# Tuning a minibinder against canine CD94

The target is the C-type lectin domain of natural killer cell antigen CD94 from the dog, Canis lupus familiaris.

Target sequence: HQCNCYLFFDELKSWTESRDFCASQNSSLLHIQNRDELRFVSSSKYFYWIGVYYSKENGTWLWENGLALPQDLLQTIQTFDTKKCVIYSSSHSVLDVSCEDKSRFICK

Starting minibinder, 87 residues: MERFLKMSPEEAKRMMERVKERMREMGYSEDEVGMAEERGRLARKAERQFLKEGPNDPEARRRFERKIRVLRDNGEPLFELLEELLN

Folding the sequences together gives this model.
Amino acid sequence: HQCNCYLFFDELKSWTESRDFCASQNSSLLHIQNRDELRFVSSSKYFYWIGVYYSKENGTWLWENGLALPQDLLQTIQTFDTKKCVIYSSSHSVLDVSCEDKSRFICK
Amino acid sequence: MERFLKMSPEEAKRMMERVKERMREMGYSEDEVGMAEERGRLARKAERQFLKEGPNDPEARRRFERKIRVLRDNGEPLFELLEELLN
Repeated sequence: HQCNCYLFFDELKSWTESRDFCASQNSSLLHIQNRDELRFVSSSKYFYWIGVYYSKENGTWLWENGLALPQDLLQTIQTFDTKKCVIYSSSHSVLDVSCEDKSRFICK
Repeated sequence: MERFLKMSPEEAKRMMERVKERMREMGYSEDEVGMAEERGRLARKAERQFLKEGPNDPEARRRFERKIRVLRDNGEPLFELLEELLN
């Protein structure tokens, strides 16, 4: 068992296209499990898709693997439009945008 | 910035090209130029969504204002250059 590897992709894809691409590579859209992961750094401050979605069943945002978001991220995201998808910047900023938008993405 | 958000798509595209040219003259990298273009696109999409949700809805306004604040905080030098070029 080794460190988590993050792959940054600059090709612009919709959220679903990005998710499917990551899955084809035996990976998933970025899910952030703890504050140590929040410290990874890119010199670029682009926004990237992350693997969060609103679960109507659970009434909250979850990572695609079903795990809960870190508390501070959830506090920000819980005010977002539940029909949107989320982009993340290495400056620790998040925005909700149309899932049909084309964006860069990160597979983990 | 408000005027940029209300421009037609064609006018906004030309204004963004002026911003990108100015950034290159100032020595910004192509990566930095691309980031500015992305932020401009996101800001305009945020306004369109706000108008669609209803500008009189307090929650829609709060969401819009938050998005703009995030983009301004990460938007140097785009927002300064828009101010310069539109004056």

The site on CD94 combines strands and loops. Its hydrophobic residues F47, I87 and L95 are accompanied by the aromatic Y46 and F80 and by charged residues, including K45, D81, K84, D96, D101 and R104. The binder approaches with helices 3 and 4 and a loop.

Every structure and every effect on binding described here is computed rather than measured. Each candidate is made from the best design so far, called the template, and compared with it. Edits always refer to the binder.

## 1. E53→Y

E53→Y leaves the binder's predicted hold on the target about as it was. In helix 3, E53 lies near the like charge of target D81. Tyrosine removes that pairing but finds no steady partner, while binder Q49 gains a hydrogen bond to target K84. The repulsion seems to cost little, and the edit is not kept.

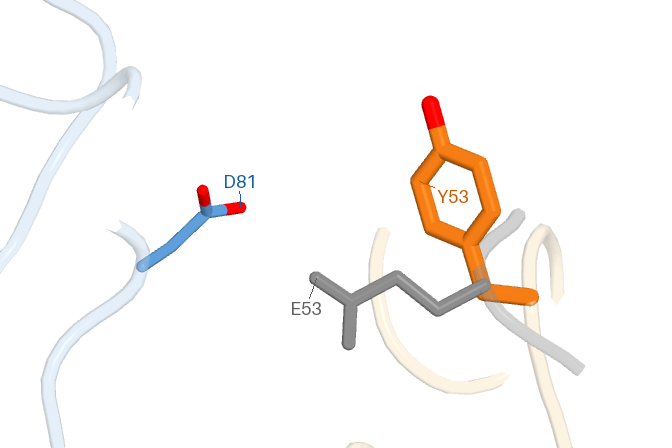
E53→Y near target D81, with the old side chain in gray, the new one in orange and the target in blue. Only one of the repeated predictions is pictured each time, with dashes for its possible hydrogen bonds; the text counts only contacts that most of the models share.

## 2. D31→N

The D31→N candidate's affinity is estimated to be close to the template's. Aspartate and asparagine at this helix 3 position both make a backbone hydrogen bond to target Y46, so the negative charge appears dispensable. The template stays.

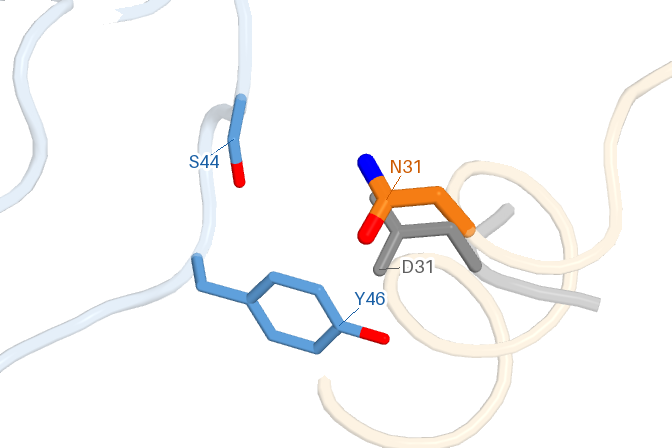
D31→N beside target S44 and Y46.

## 3. R41→W and L71→Y

In silico, R41→W with L71→Y should lower affinity. In helix 3, R41 only grazes target K102, and tryptophan makes no lasting contact. In helix 4, tyrosine rests against target F47 and L95, as L71 does. Elsewhere, binder K45 loses its salt bridge to target D101, and binder R66 leaves target F80. The bulky rings may disturb the fit, but neither can be blamed alone. Both are discarded.

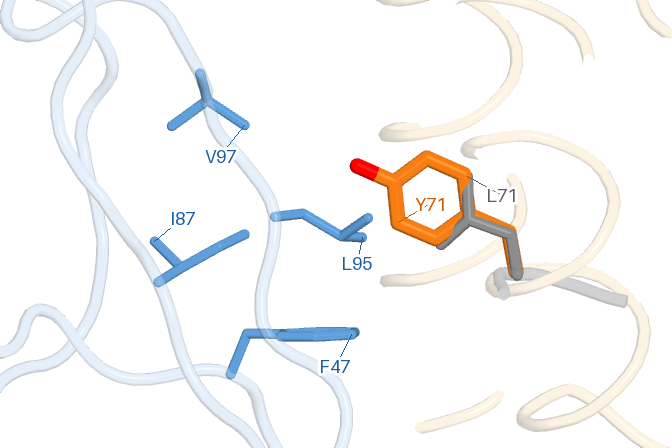
L71→Y among target F47, I87, L95 and V97.

## 4. D31→A

D31→A makes the modelled hold far looser than the template's. D31 forms a backbone hydrogen bond to target Y46, whereas the alanine candidate cannot be placed reliably on the target. Alanine has the same backbone, so that bond does not explain the loss. Since asparagine is tolerated, a polar side chain may matter here. D31 stays.

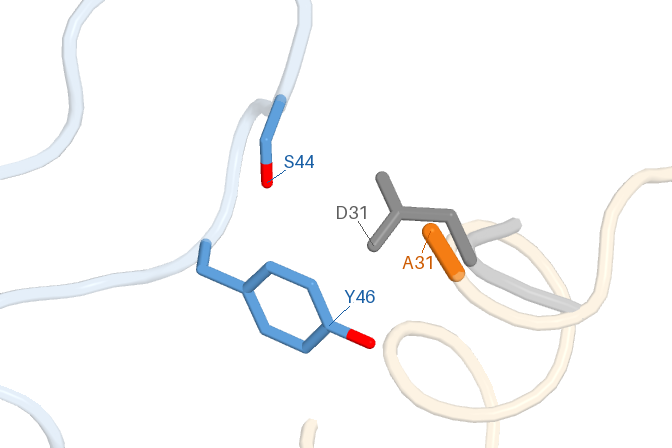
D31→A laid onto the template's pose, with target S44 and Y46.

## 5. K67→F

The estimated affinity of the K67→F candidate falls below the template's. From helix 4, K67 lies against target L95 and binds target D96 through both a salt bridge and a hydrogen bond to its backbone, despite the nearby positive charge of target K84. A phenyl ring can supply neither polar link, which may be why the candidate's placement becomes uncertain. The edit is dropped.

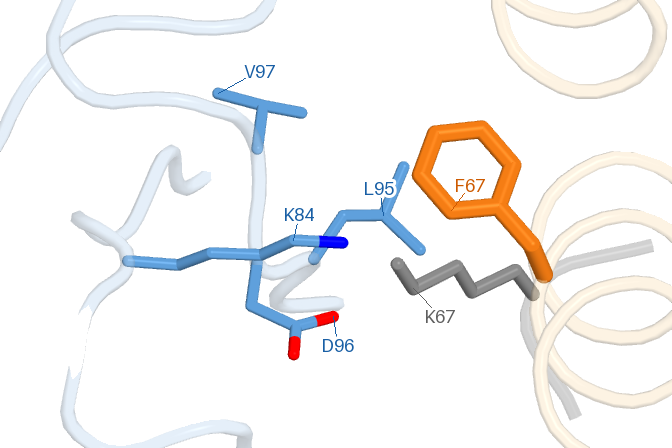
K67→F with target K84, L95, D96 and V97.

## 6. Q49→D

By computation, Q49→D should raise affinity. Q49, in helix 3, merely brushes target K84, but aspartate forms a salt bridge with it. Giving that lysine an opposite charge is the likely source of the gain. This candidate becomes the template.

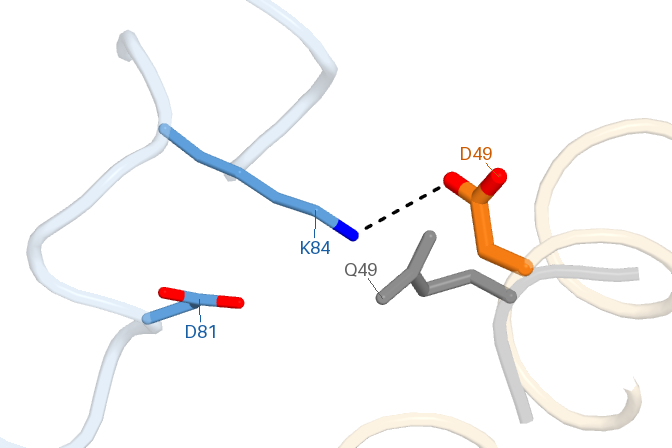
Q49→D near target D81 and K84.

## 7. R39→L

R39→L loosens the predicted grip relative to the new template. R39, in helix 3, has only marginal contact with target K45. Leucine settles against target F47, and binder M35 shifts from target K45 to F47 as well. Binder D31 and N74 gain contacts with target K45 and S89, respectively, so the contacts offer no clear reason for the decline. R39 is retained.

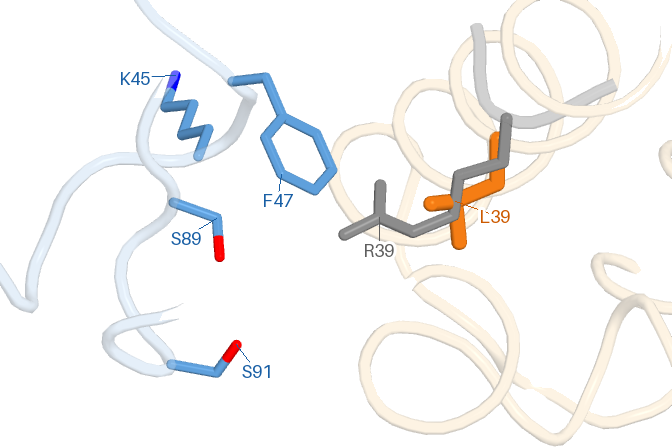
R39→L with target K45, F47, S89 and S91.

## 8. E38→M and R63→L

With E38→M and R63→L, affinity is estimated to be far below the template's. E38, in helix 3, lies against target Y46 and F47, hydrogen-bonds to the F47 backbone and forms a salt bridge with target R104. R63, in helix 4, only skims target T79, D81 and D96. The candidate has no dependable binding pose and is set aside. Losing the carboxylate is the more plausible cause, although the edits are not tested separately.

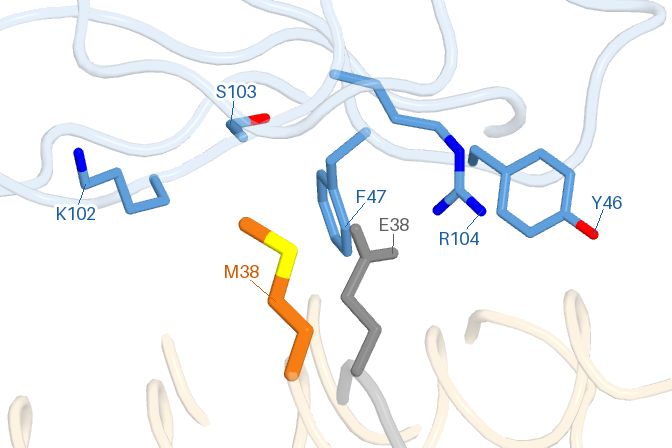
E38→M with target Y46, F47 and R104.

## 9. M35→E

In the model, M35→E should increase affinity. Like methionine, glutamate at this helix 3 position lies along target K45 and Y46, and it adds a hydrogen bond to that lysine's backbone. Binder D73 also gains a salt bridge to the same lysine. The benefit probably comes from adding polar links while preserving packing. The edit joins Q49→D in the template.

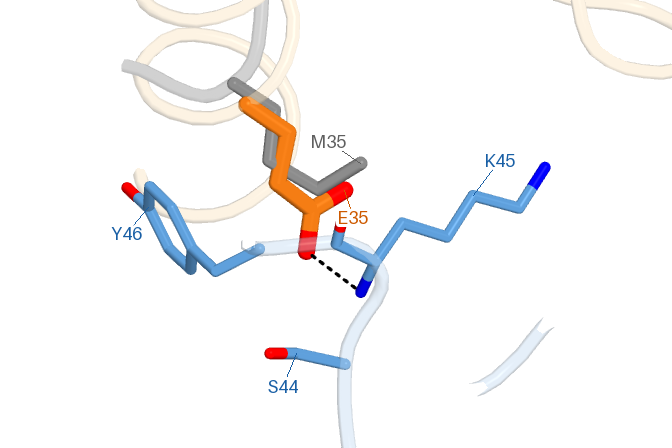
M35→E beside target S44, K45 and Y46.

## 10. E35→Q

E35→Q leaves the computed hold essentially unchanged. Glutamine still lies against target K45 and Y46, but the backbone hydrogen bond and the binder D73 salt bridge disappear, while binder R39 gains contact with target F47. Those two polar links thus seem replaceable, and a long polar side chain may be enough. The template keeps E35.

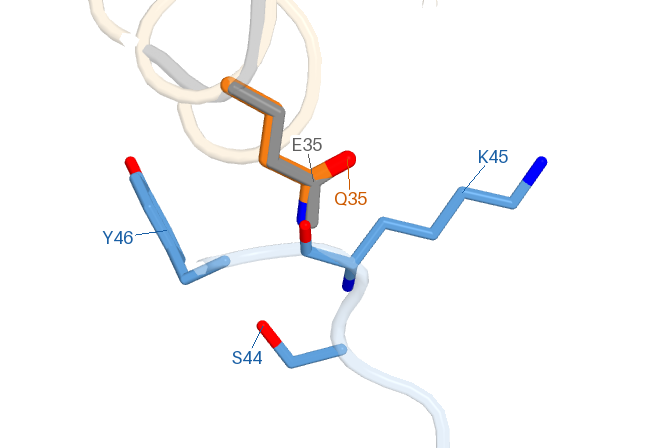
E35→Q beside target S44, K45 and Y46.

## 11. R39→L in the presence of E35

On this template, the R39→L candidate's affinity is again estimated to be lower. R39 now hydrogen-bonds to the backbone of target K45. Leucine exchanges that bond for contact with target F47, and binder D73 loses its salt bridge, although binder N74 gains hydrogen bonds to target S91 and S93. A loss in both backgrounds suggests that arginine's reach or polarity suits this spot, and R39 stays.

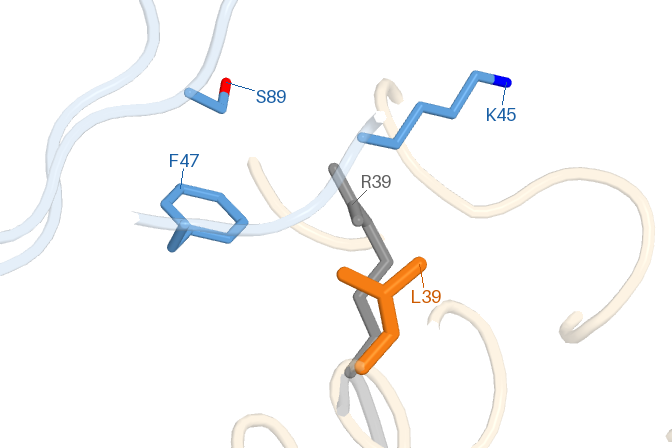
R39→L with target K45, F47 and S89.

## 12. D49→Y and R66→D

In silico, D49→Y with R66→D should sharply lower affinity. Tyrosine cannot reproduce the salt bridge from D49 to target K84. In helix 4, aspartate is probably too short to replace R66, which leans on target F80 and hydrogen-bonds to the backbone of target V94. No trustworthy pose emerges, and either edit could be responsible. Neither is kept.

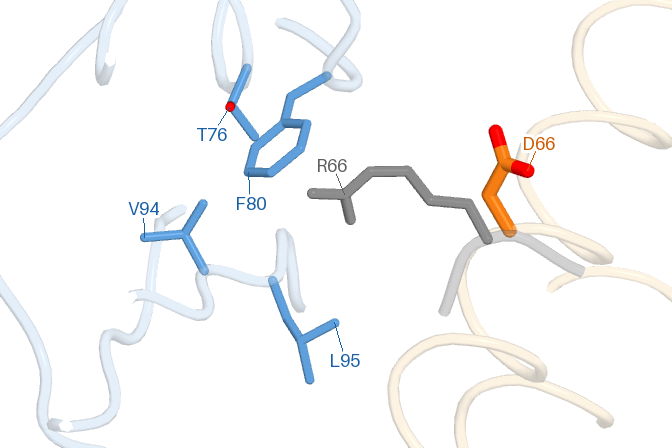
R66→D laid onto the template's pose, with target T76, F80, V94 and L95.

## 13. K67→Q

K67→Q leaves the predicted hold much as it was. Glutamine preserves the contact with target L95 and the bond to the target D96 backbone, replaces the D96 salt bridge with a hydrogen bond, and removes a like charge near target K84. Among other shifts, binder R66 takes up a salt bridge with D96. Set beside the phenylalanine result, this suggests that position 67 needs hydrogen bonding more than charge. The template retains K67.

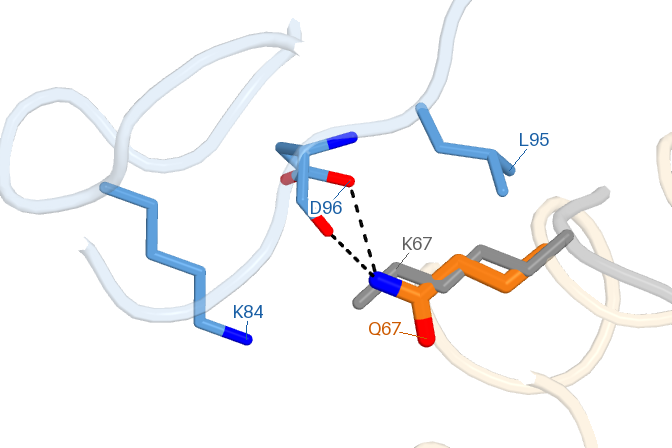
K67→Q with target K84, L95 and D96.

## 14. G34→Y

The G34→Y candidate's estimated affinity is far lower than the template's. G34, in helix 3, scarcely meets target Y46. Tyrosine reaches target L12, but binder E35 and E38 lose their hydrogen bonds to the target backbone, and E38 parts from Y46. The ring probably wedges the helix away from this target loop. Glycine stays.

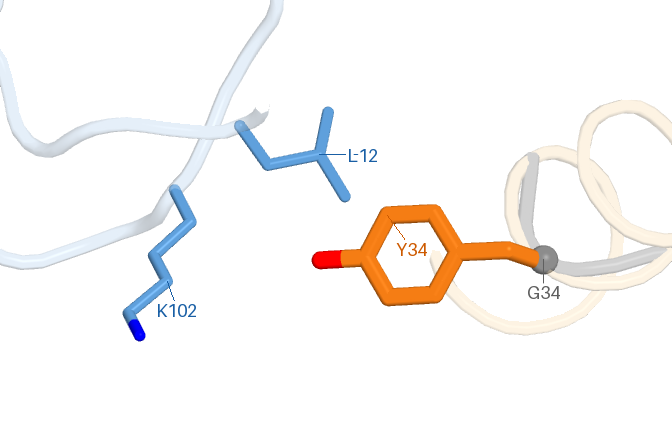
G34→Y with target L12 and K102, the old binder laid onto the new pose.

## 15. D31→E and K45→I

Together, D31→E and K45→I are predicted to raise affinity. Both lie in helix 3. By now D31 only grazes target Y46, and glutamate similarly skims target S44 and Y46. Binder K45 rests on target D101 without its original salt bridge, and isoleucine keeps that packing.

Around them, binder R48 gains a salt bridge to target D101 and binder R39 meets target F47, although binder R41 nears the like charge of target R104 and binder D73 loses its bridge. The gain may therefore be indirect, and it cannot be assigned to either edit. Both enter the template.

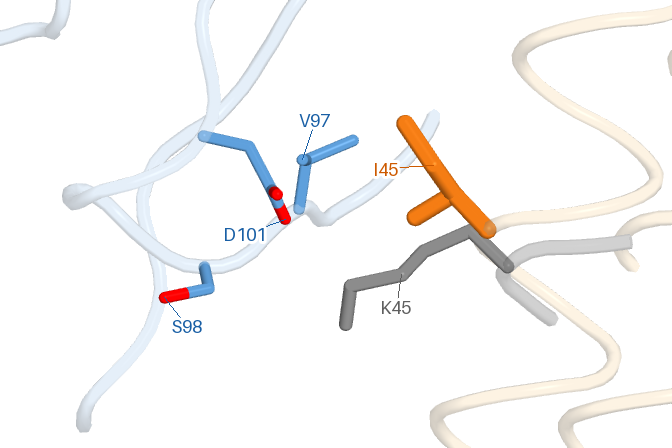
Binder K45→I with target V97, S98 and D101.

## 16. G75→D

G75→D leaves the modelled grip about level with the template's. Glycine and aspartate at this loop position both make only glancing contact with target K45. An opposite charge nearby apparently adds little when no salt bridge forms. The edit is not adopted.

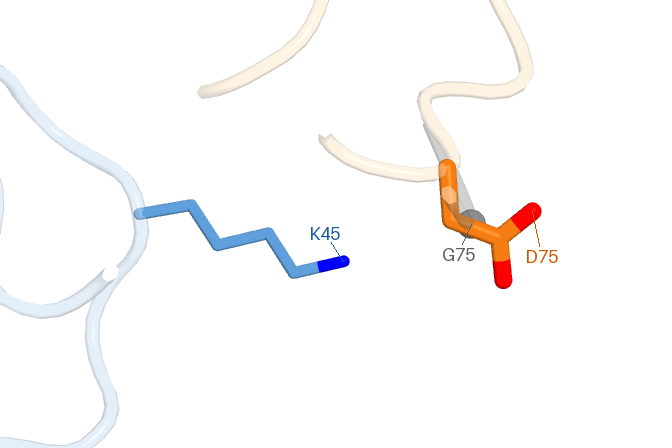
G75→D near target K45.

## 17. E38→I and R48→Y

With E38→I and R48→Y, affinity is estimated to be far below the template's. Isoleucine gives up the links from E38 to target Y46, F47 and R104 and meets target L12 instead. Tyrosine loses the R48 salt bridge to target D101 and has no stable partner. The binder shifts, pairing its E32 with target K45 and its E35 with target R104. These new salt bridges apparently cannot offset the combined losses, and both edits are rejected.

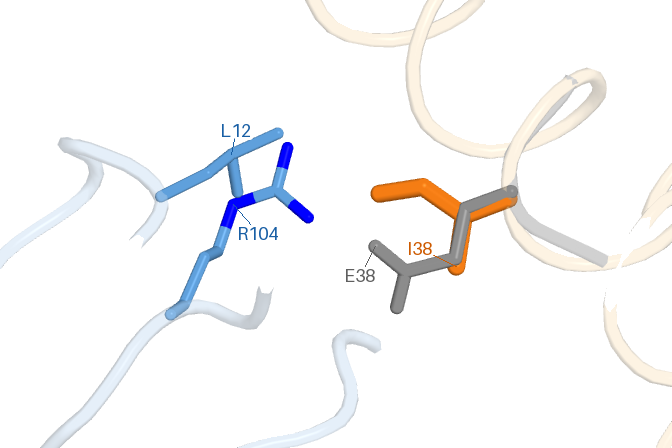
E38→I with target L12 and R104, the old binder laid onto the new pose.

## The final design

The best design carries D31→E, M35→E, K45→I and Q49→D. It is predicted to bind far better than the starting design, and its interface is modelled with confidence.

Final sequence: MERFLKMSPEEAKRMMERVKERMREMGYSEEEVGEAEERGRLARIAERDFLKEGPNDPEARRRFERKIRVLRDNGEPLFELLEELLN

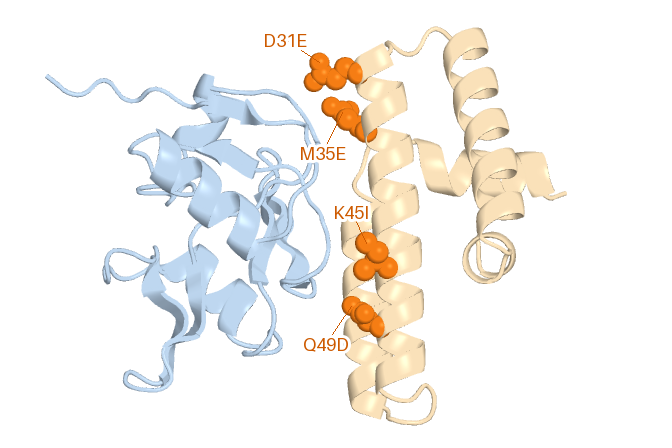
The final complex, with the target in pale blue, the binder in pale orange and the side chains that differ from the start as orange spheres.

## What CD94 wants from a binder

The predictions favor a hydrophobic center surrounded by well-placed polar groups. Aliphatic binder residues L42, V70 and L71 together cover target F47, I87 and L95. Beside them, the target's K45–F47 loop favors long polar side chains on the binder: glutamate or glutamine at 35, arginine at 39, and glutamate at 38, which also pairs with target R104.

Farther along helix 3, the favored arrangement places aspartate at 49 against target K84, with isoleucine at 45 and arginine at 48 against target D101. On helix 4, it has arginine at 66 for target F80 and V94, and lysine or glutamine at 67 for target D96.

The predictions argue against a bulky ring at binder position 34, alanine at 31, leucine at 39 and phenylalanine at 67. Hydrophobic replacements for E38 also fare poorly, as do the pairs R41→W with L71→Y and D49→Y with R66→D, though none of these edits is tested alone. Around the hydrophobic center, the predictions generally favor keeping or adding hydrogen bonds and salt bridges over trading them for nonpolar bulk.